The target is a YjcQ family protein from Romboutsia: MNDIKIKILDKLNFGLNVTYKTSGIERSLFNSIVKELAEDGYVKFTPETNEMFKDDVNNVRITSKGKEFIENYKK

The starting design is a 71-residue minibinder: SELEEVVSELVSYIEANKERMLRKSAALYDNAVQLAAYGKEVVNGNYSESEKREAVKMIREDLAVIKRAAQ

Folding the sequences together gives this model.
Amino acid sequence: MNDIKIKILDKLNFGLNVTYKTSGIERSLFNSIVKELAEDGYVKFTPETNEMFKDDVNNVRITSKGKEFIENYKK
Amino acid sequence: SELEEVVSELVSYIEANKERMLRKSAALYDNAVQLAAYGKEVVNGNYSESEKREAVKMIREDLAVIKRAAQ
Repeated sequence: MNDIKIKILDKLNFGLNVTYKTSGIERSLFNSIVKELAEDGYVKFTPETNEMFKDDVNNVRITSKGKEFIENYKK
Repeated sequence: SELEEVVSELVSYIEANKERMLRKSAALYDNAVQLAAYGKEVVNGNYSESEKREAVKMIREDLAVIKRAAQ
């Protein structure tokens, strides 16, 4: 698990909004990382439906698996 | 503007409560500072009214979480 993924999970577990705008991460990299986290079951998101922004992820939320992981990581 | 007001409130809160936040968690303080940087970027940049309204919403939500965590 790389540092960017850890920071995203930690921020979500804290209850804060996580978007590419607030994260300081380049947009396409952010979208890719969130999709990787979702594939591994750590987060869920709502895909963007607007064709202009079709690769974007919205409403990123941490799952129970993600919470367990990040809370154990910080021990 | 509404955006400028909410960013000013966030910045003032961070300044007044820095030590309290750091005693709770360095991450809490770092997250608050990062949120302020985002807010300032939207204030100073060429963002649409829709993007500014989104920023206001996100900053208000996150500030409420930050205040609760710092108690």

The site on the target combines helical residues, including K7, D10, K11, F14 and K21 to S23, with a loop carrying G15, L16 and N17. The binder meets it with helices 2 and 3. Every structure here is computed, and every gain, loss or unchanged result is an estimate rather than a measurement. Each variant is made from the best design so far, the parent, and compared with it.

## Variant 1: K57R

Does it matter which positive side chain sits at position 57 of binder helix 3?

Prediction: K57R leaves modelled binding about the same. The lysine has no steady contact with the target, and the arginine only grazes target N17, so this position probably lies too far toward the edge for the swap to count. The parent stays.

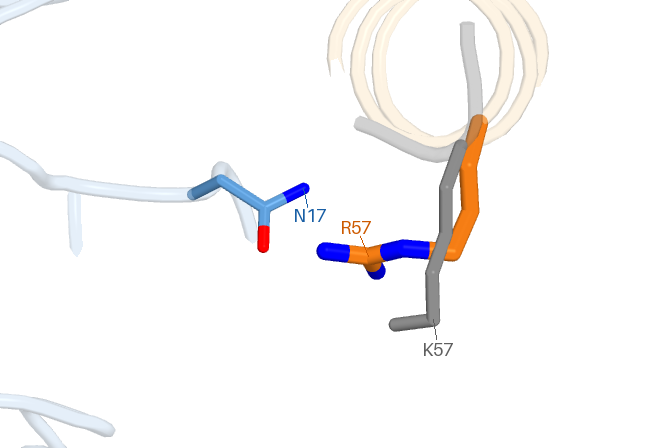
K57R is shown near target N17, with the old side chain gray, the new one orange and target residues blue. Here and below, any dashes link polar atoms that lie close in one sampled model; the discussion ignores those that don't recur across predictions.

## Variant 2: N31A

What happens when N31A trims a polar side chain in helix 2 to a methyl group?

Prediction: The modelled interface improves greatly. Binder N31 rests against target L16, whereas A31 meets target K11. Binder A27 also reaches target D10 and binder I66 reaches target L16, although binder A69 leaves target F14. A small side chain may let the helices settle more snugly, without burying an amide that needs hydrogen-bond partners. N31A is carried forward.

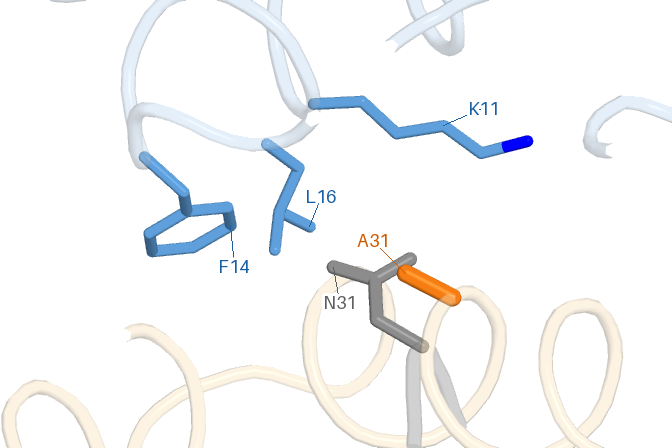
N31A is shown with target K11, F14 and L16.

## Variant 3: A27L

How does helix 2 respond to the extra hydrophobic bulk of A27L?

Prediction: The variant matches its parent in silico. Alanine touches target D10, and leucine extends to target K7 and K11 as well. Binder A69 regains target F14, but binder A31 loses target K11. The gains and the loss may offset each other, and the edit is not kept.

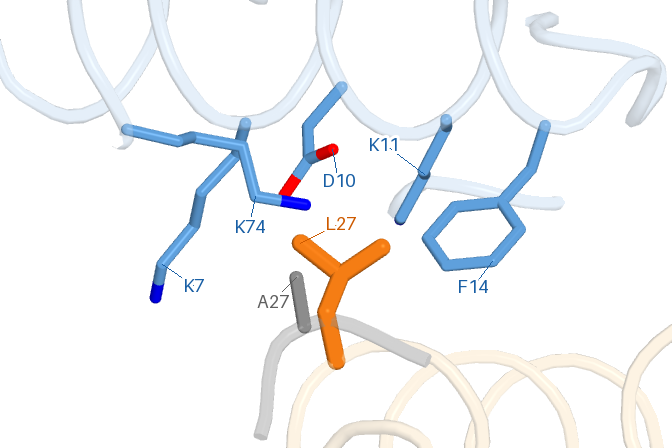
A27L is shown with target K7, D10, K11, F14 and K74.

## Variant 4: L28K

What follows when L28K puts a charge in place of a helix 2 leucine?

Prediction: Expected binding hardly changes. Both side chains lie against target F14, plausibly because the carbon stem of lysine can cover an aromatic ring much as leucine does. Binder E54 gains a salt bridge to target K21, while binder A27 and I66 lose target D10 and L16, respectively. Leucine stays.

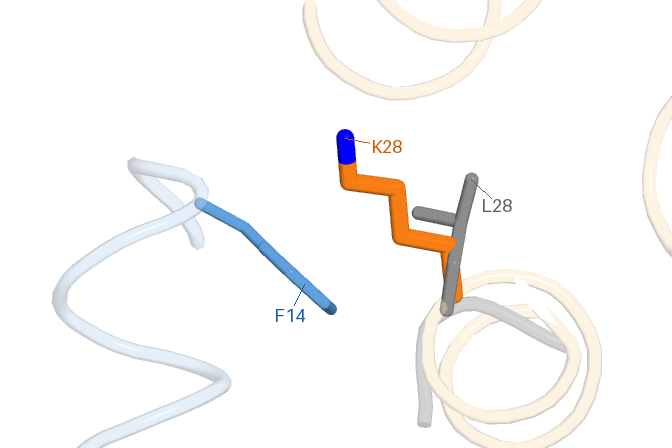
L28K is shown with target F14.

## Variant 5: I66L

Does moving a side-chain branch, as I66L does in helix 3, make a difference?

Prediction: The modelled interface holds about level. Either isomer sits against target L16, which suggests that this contact tolerates some variation in shape. Binder S25 picks up target F14 and binder E54 pairs with target K21, with no net benefit. The parent is retained.

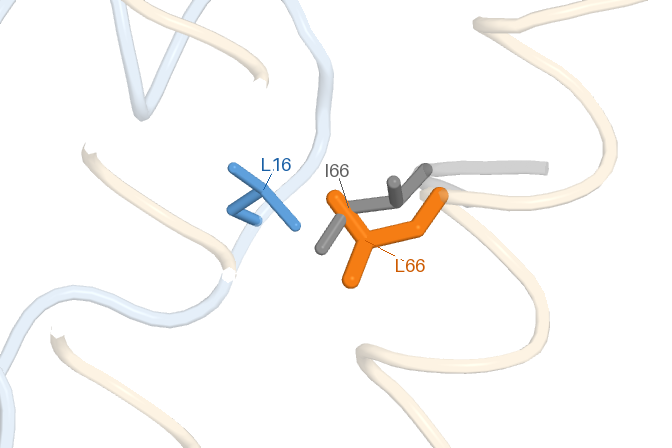
I66L is shown with target L16.

## Variant 6: Y38E

What does Y38E do by exchanging an aromatic ring in helix 2 for an acid?

Prediction: The edit is predicted to impair binding severely. Binder Y38 lies against target K21 and T22, and with glutamate the binder cannot be placed reliably on the target. An acid near a lysine might look attractive, but the broad surface of the ring probably supplies packing that glutamate cannot. Tyrosine stays.

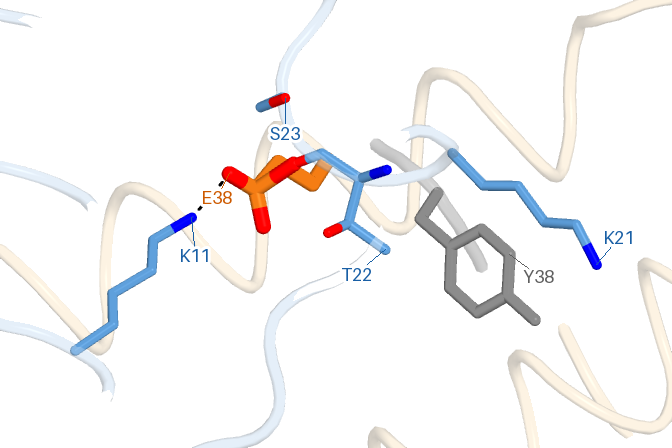
Y38E is shown with target K11, K21, T22 and S23.

## Variant 7: V65Y

And if V65Y introduces an aromatic ring into helix 3?

Prediction: This is a far poorer predicted binder. Valine fits against G15 and L16 in the target loop, while the tyrosine variant has no dependable docking arrangement, so its contacts cannot be read. A likely explanation is that the ring is too large for a spot so near the target backbone. The edit is dropped.

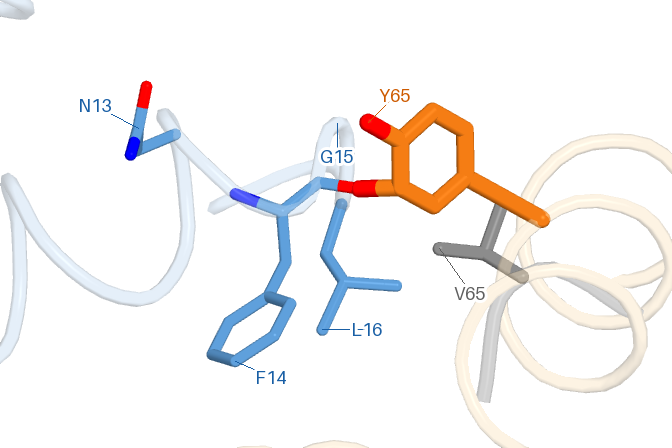
V65Y is shown with target N13, F14, G15 and L16.

## Variant 8: Q34E

What comes of Q34E, which turns a helix 2 amide into an acid of similar size?

Prediction: The variant outperforms its parent in silico. Glutamine hydrogen-bonds to target K11 and to the backbone of target S23, a residue it also leans on. Glutamate instead forms salt bridges with target K7 and K11, and binder E54 gains one with target K21. Negative charge appears to suit this lysine-rich surface. Q34E joins N31A in the parent.

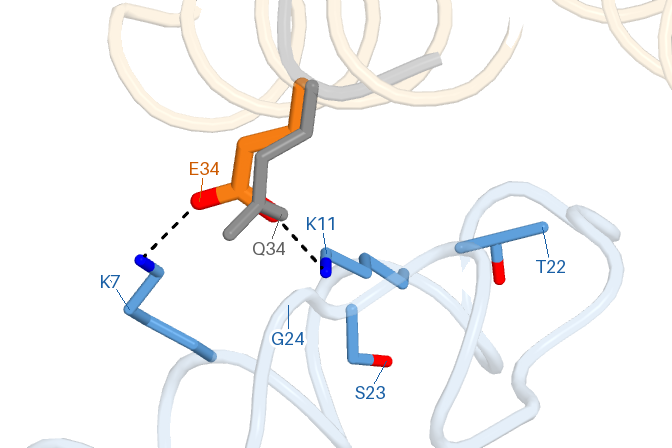
Q34E is shown with target K7, K11, T22, S23 and G24.

## Variant 9: L28P

How does the design fare with a proline early in helix 2, through L28P?

Prediction: The modelled interface deteriorates sharply. Proline still touches target F14, as leucine does, but binder A31 loses target K11 and binder E34 loses its salt bridge to target K7. Since lysine is tolerated here, the backbone is the likely cause: proline lacks an amide hydrogen and can distort a helix. The parent stays.

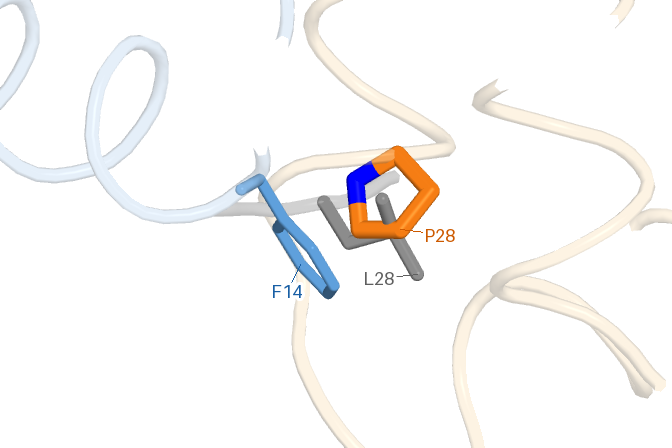
L28P is shown with target F14.

## Variant 10: A16S and M58I

What is the joint effect of A16S in helix 1 and M58I in helix 3?

Prediction: Together they are predicted to improve binding. Binder residue 16 has no lasting target contact in either form. Binder M58 touches target T22, whereas I58 touches target N17 too, and binder E51 gains a salt bridge to target K21. The visible changes lie around helix 3, but neither edit is tried alone, so the credit belongs to the pair. Both are carried forward.

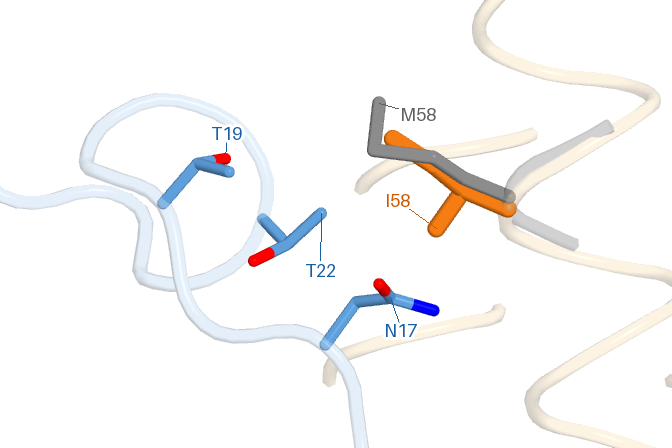
M58I is shown with target N17, T19 and T22.

## Variant 11: E34D and D62Q

Suppose E34D shortens an acid in helix 2 while D62Q replaces one in helix 3 with a longer amide: what then?

Prediction: The pair underperforms badly in silico. Binder D34 keeps the salt bridge to target K11 and touches target S23, but no longer pairs with target K7. Binder Q62 still meets target N17 and bonds to its backbone, yet lacks the additional hydrogen bond that D62 makes to that residue, along with the packing against target L16.

Further losses separate binder A27 from target F14 and break the salt bridges from binder D30 and E51 to target K7 and K21, respectively. Either edit or both could be responsible, and neither is kept.

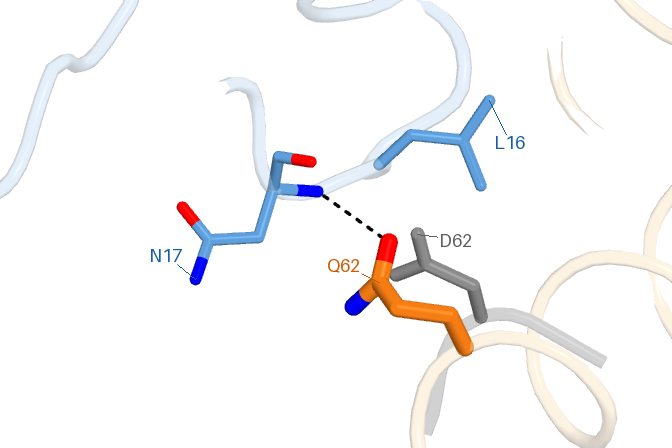
D62Q is shown with target L16 and N17.

## Variant 12: E34N

What if E34N alone makes this helix 2 side chain both shorter and neutral?

Prediction: The result is a better predicted binder. Asparagine gives up the salt bridges to target K7 and K11, nestling against target S23 and hydrogen-bonding to its backbone. Binder D30 now pairs with target K11, and binder S25 hydrogen-bonds to target D10, while binder A27 loses target F14 and binder E51 loses its bridge to target K21.

Glutamate beats glutamine and asparagine beats glutamate, so charge alone cannot explain position 34. Perhaps the short amide fits the target backbone while binder D30 serves the lysines. E34N enters the parent.

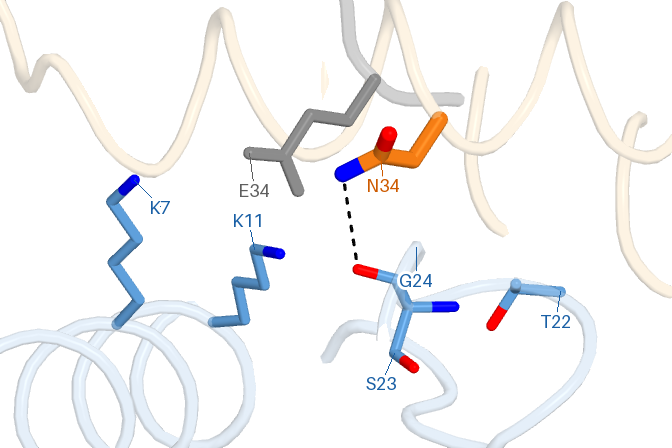
E34N is shown with target K7, K11, T22, S23 and G24.

## Variant 13: V65G

What happens when V65G removes a helix 3 side chain altogether?

Prediction: Computed binding falls steeply. Valine covers target F14, G15 and L16, but glycine only brushes L16, and the binder shifts. Binder S25 loses target D10 and F14, and binder A27 loses target D10, while binder R23 finds target D10 and the backbones of target I70 and Y73. Taken with V65Y, this suggests that position 65 needs a medium-sized side chain. Valine stays.

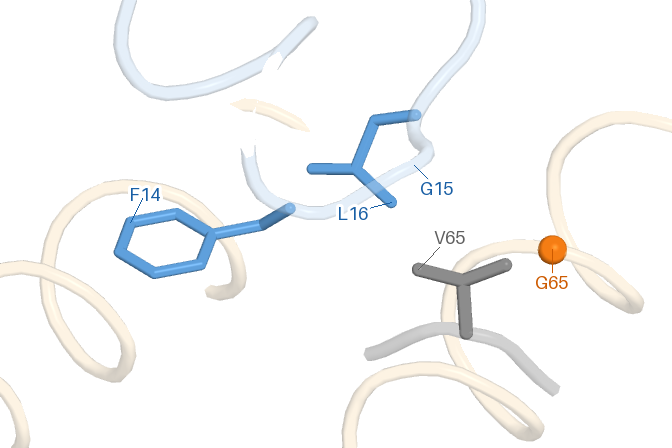
V65G is shown with target F14, G15 and L16.

## Variant 14: A31V

How does a modest step up in size, A31V, play out in helix 2?

Prediction: The modelled interface deteriorates greatly. Valine keeps alanine's contact with target K11 and adds target L16, but binder S25 parts from target D10 and F14, and binder A27 from target D10. Asparagine also reaches target L16 and also fares far worse than alanine, so extra bulk here may wedge the start of the helix away. The edit is discarded.

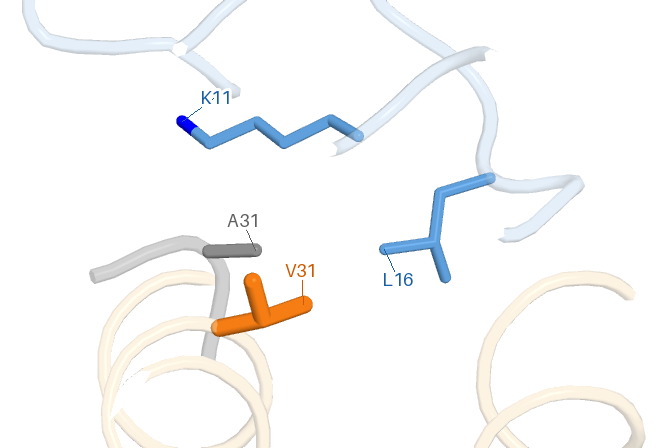
A31V is shown with target K11 and L16.

## Variant 15: S25A

What is the effect of S25A, which removes a hydroxyl from the loop before helix 2?

Prediction: It is predicted to impair binding greatly. Serine hydrogen-bonds to target D10 and lies against target F14, whereas alanine holds no steady contact. Binder A27 also loses target D10, and binder R23 engages target I6, D10 and the Y73 backbone without making up the difference. The hydroxyl probably anchors this loop. Serine stays.

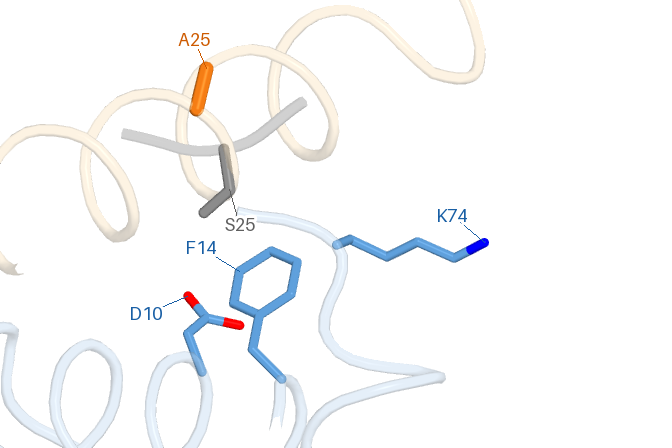
S25A is shown with target D10, F14 and K74.

## Variant 16: S25Y and A31S

Where does the design land with S25Y in the loop and A31S in helix 2?

Prediction: It underperforms the parent by a wide margin in silico. Binder Y25 retains contact with target F14 but loses the hydrogen bond to target D10. Binder S31 only skims target K11 and L16, where alanine sits against K11. Binder D30 also loses its salt bridge to target K7 and its packing against target K11. The two edits cannot be disentangled, and both are dropped.

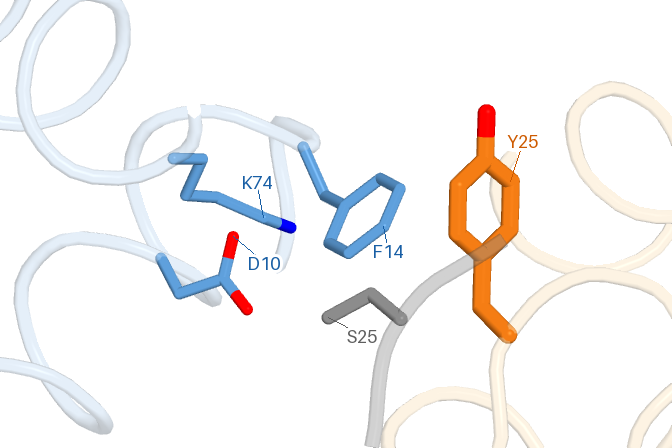
S25Y is shown with target D10, F14 and K74.

## Variant 17: A27K

What does a long, positive side chain do near the start of helix 2, as in A27K?

Prediction: It makes a much poorer predicted binder. Alanine rests against target K7 and D10, while lysine touches target D10 and F14 and forms a salt bridge with D10. Binder E51 and I58 gain target K21 and T22, respectively. However, binder S25 loses target D10 and F14, and binder D30 loses its bridge to target K7.

Leucine is tolerated here in an earlier parent, so size alone is a doubtful explanation. The lysine may instead displace binder S25 from its partners. Alanine stays.

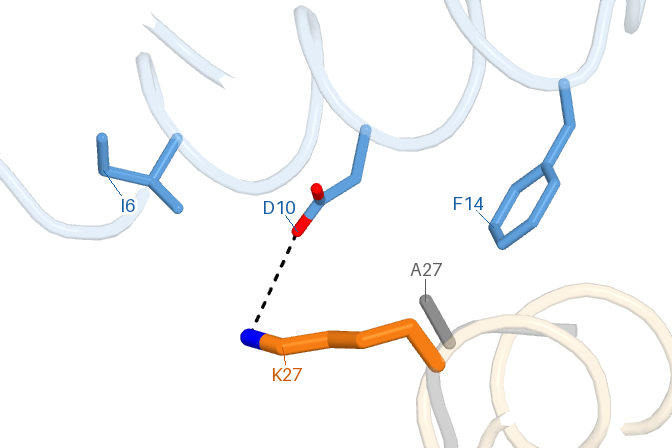
A27K is shown with target I6, D10 and F14, with the old binder laid onto the new pose.

## The final design

The best design overall comes from variant 12 and carries A16S, N31A, Q34N (by way of glutamate) and M58I. It is a far better predicted binder than the start, and its interface is modelled with confidence.

Its sequence is: SELEEVVSELVSYIESNKERMLRKSAALYDAAVNLAAYGKEVVNGNYSESEKREAVKIIREDLAVIKRAAQ

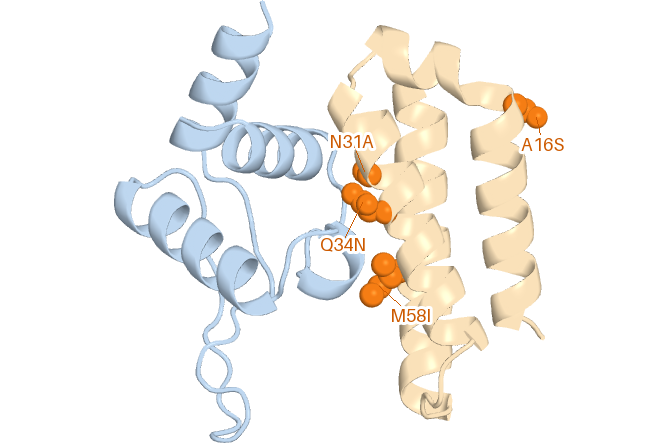
The whole final complex is shown with the target pale blue, the binder pale orange and the side chains that differ from the start as orange spheres.

## What does this target want from a binder?

In the binder's loop and helix 2, the predictions favor serine at 25 to hydrogen-bond with target D10, a small alanine at 31 against target K11, and tyrosine at 38 across target K21 and T22. At binder position 34 they favor asparagine bonded to the backbone of target S23, with the acidic binder D30 pairing with target K7 and K11.

In helix 3, they favor a medium-sized hydrophobic residue, valine, at 65 against target F14, G15 and L16. Binder E61 and D62 hydrogen-bond to target N17, although their separate contributions are untested, and binder I58 is favored only as a pair with S16. There is some latitude at binder position 66, where isoleucine or leucine meets target L16, and back in helix 2 at 28, where leucine or lysine meets target F14.

The predictions argue against giving the binder alanine at 25, lysine at 27, proline at 28, more bulk at 31, glutamate at 38, or either extreme of size at 65. They also favor judging each new contact by what it displaces, since an added salt bridge or hydrophobic touch can come with larger losses nearby.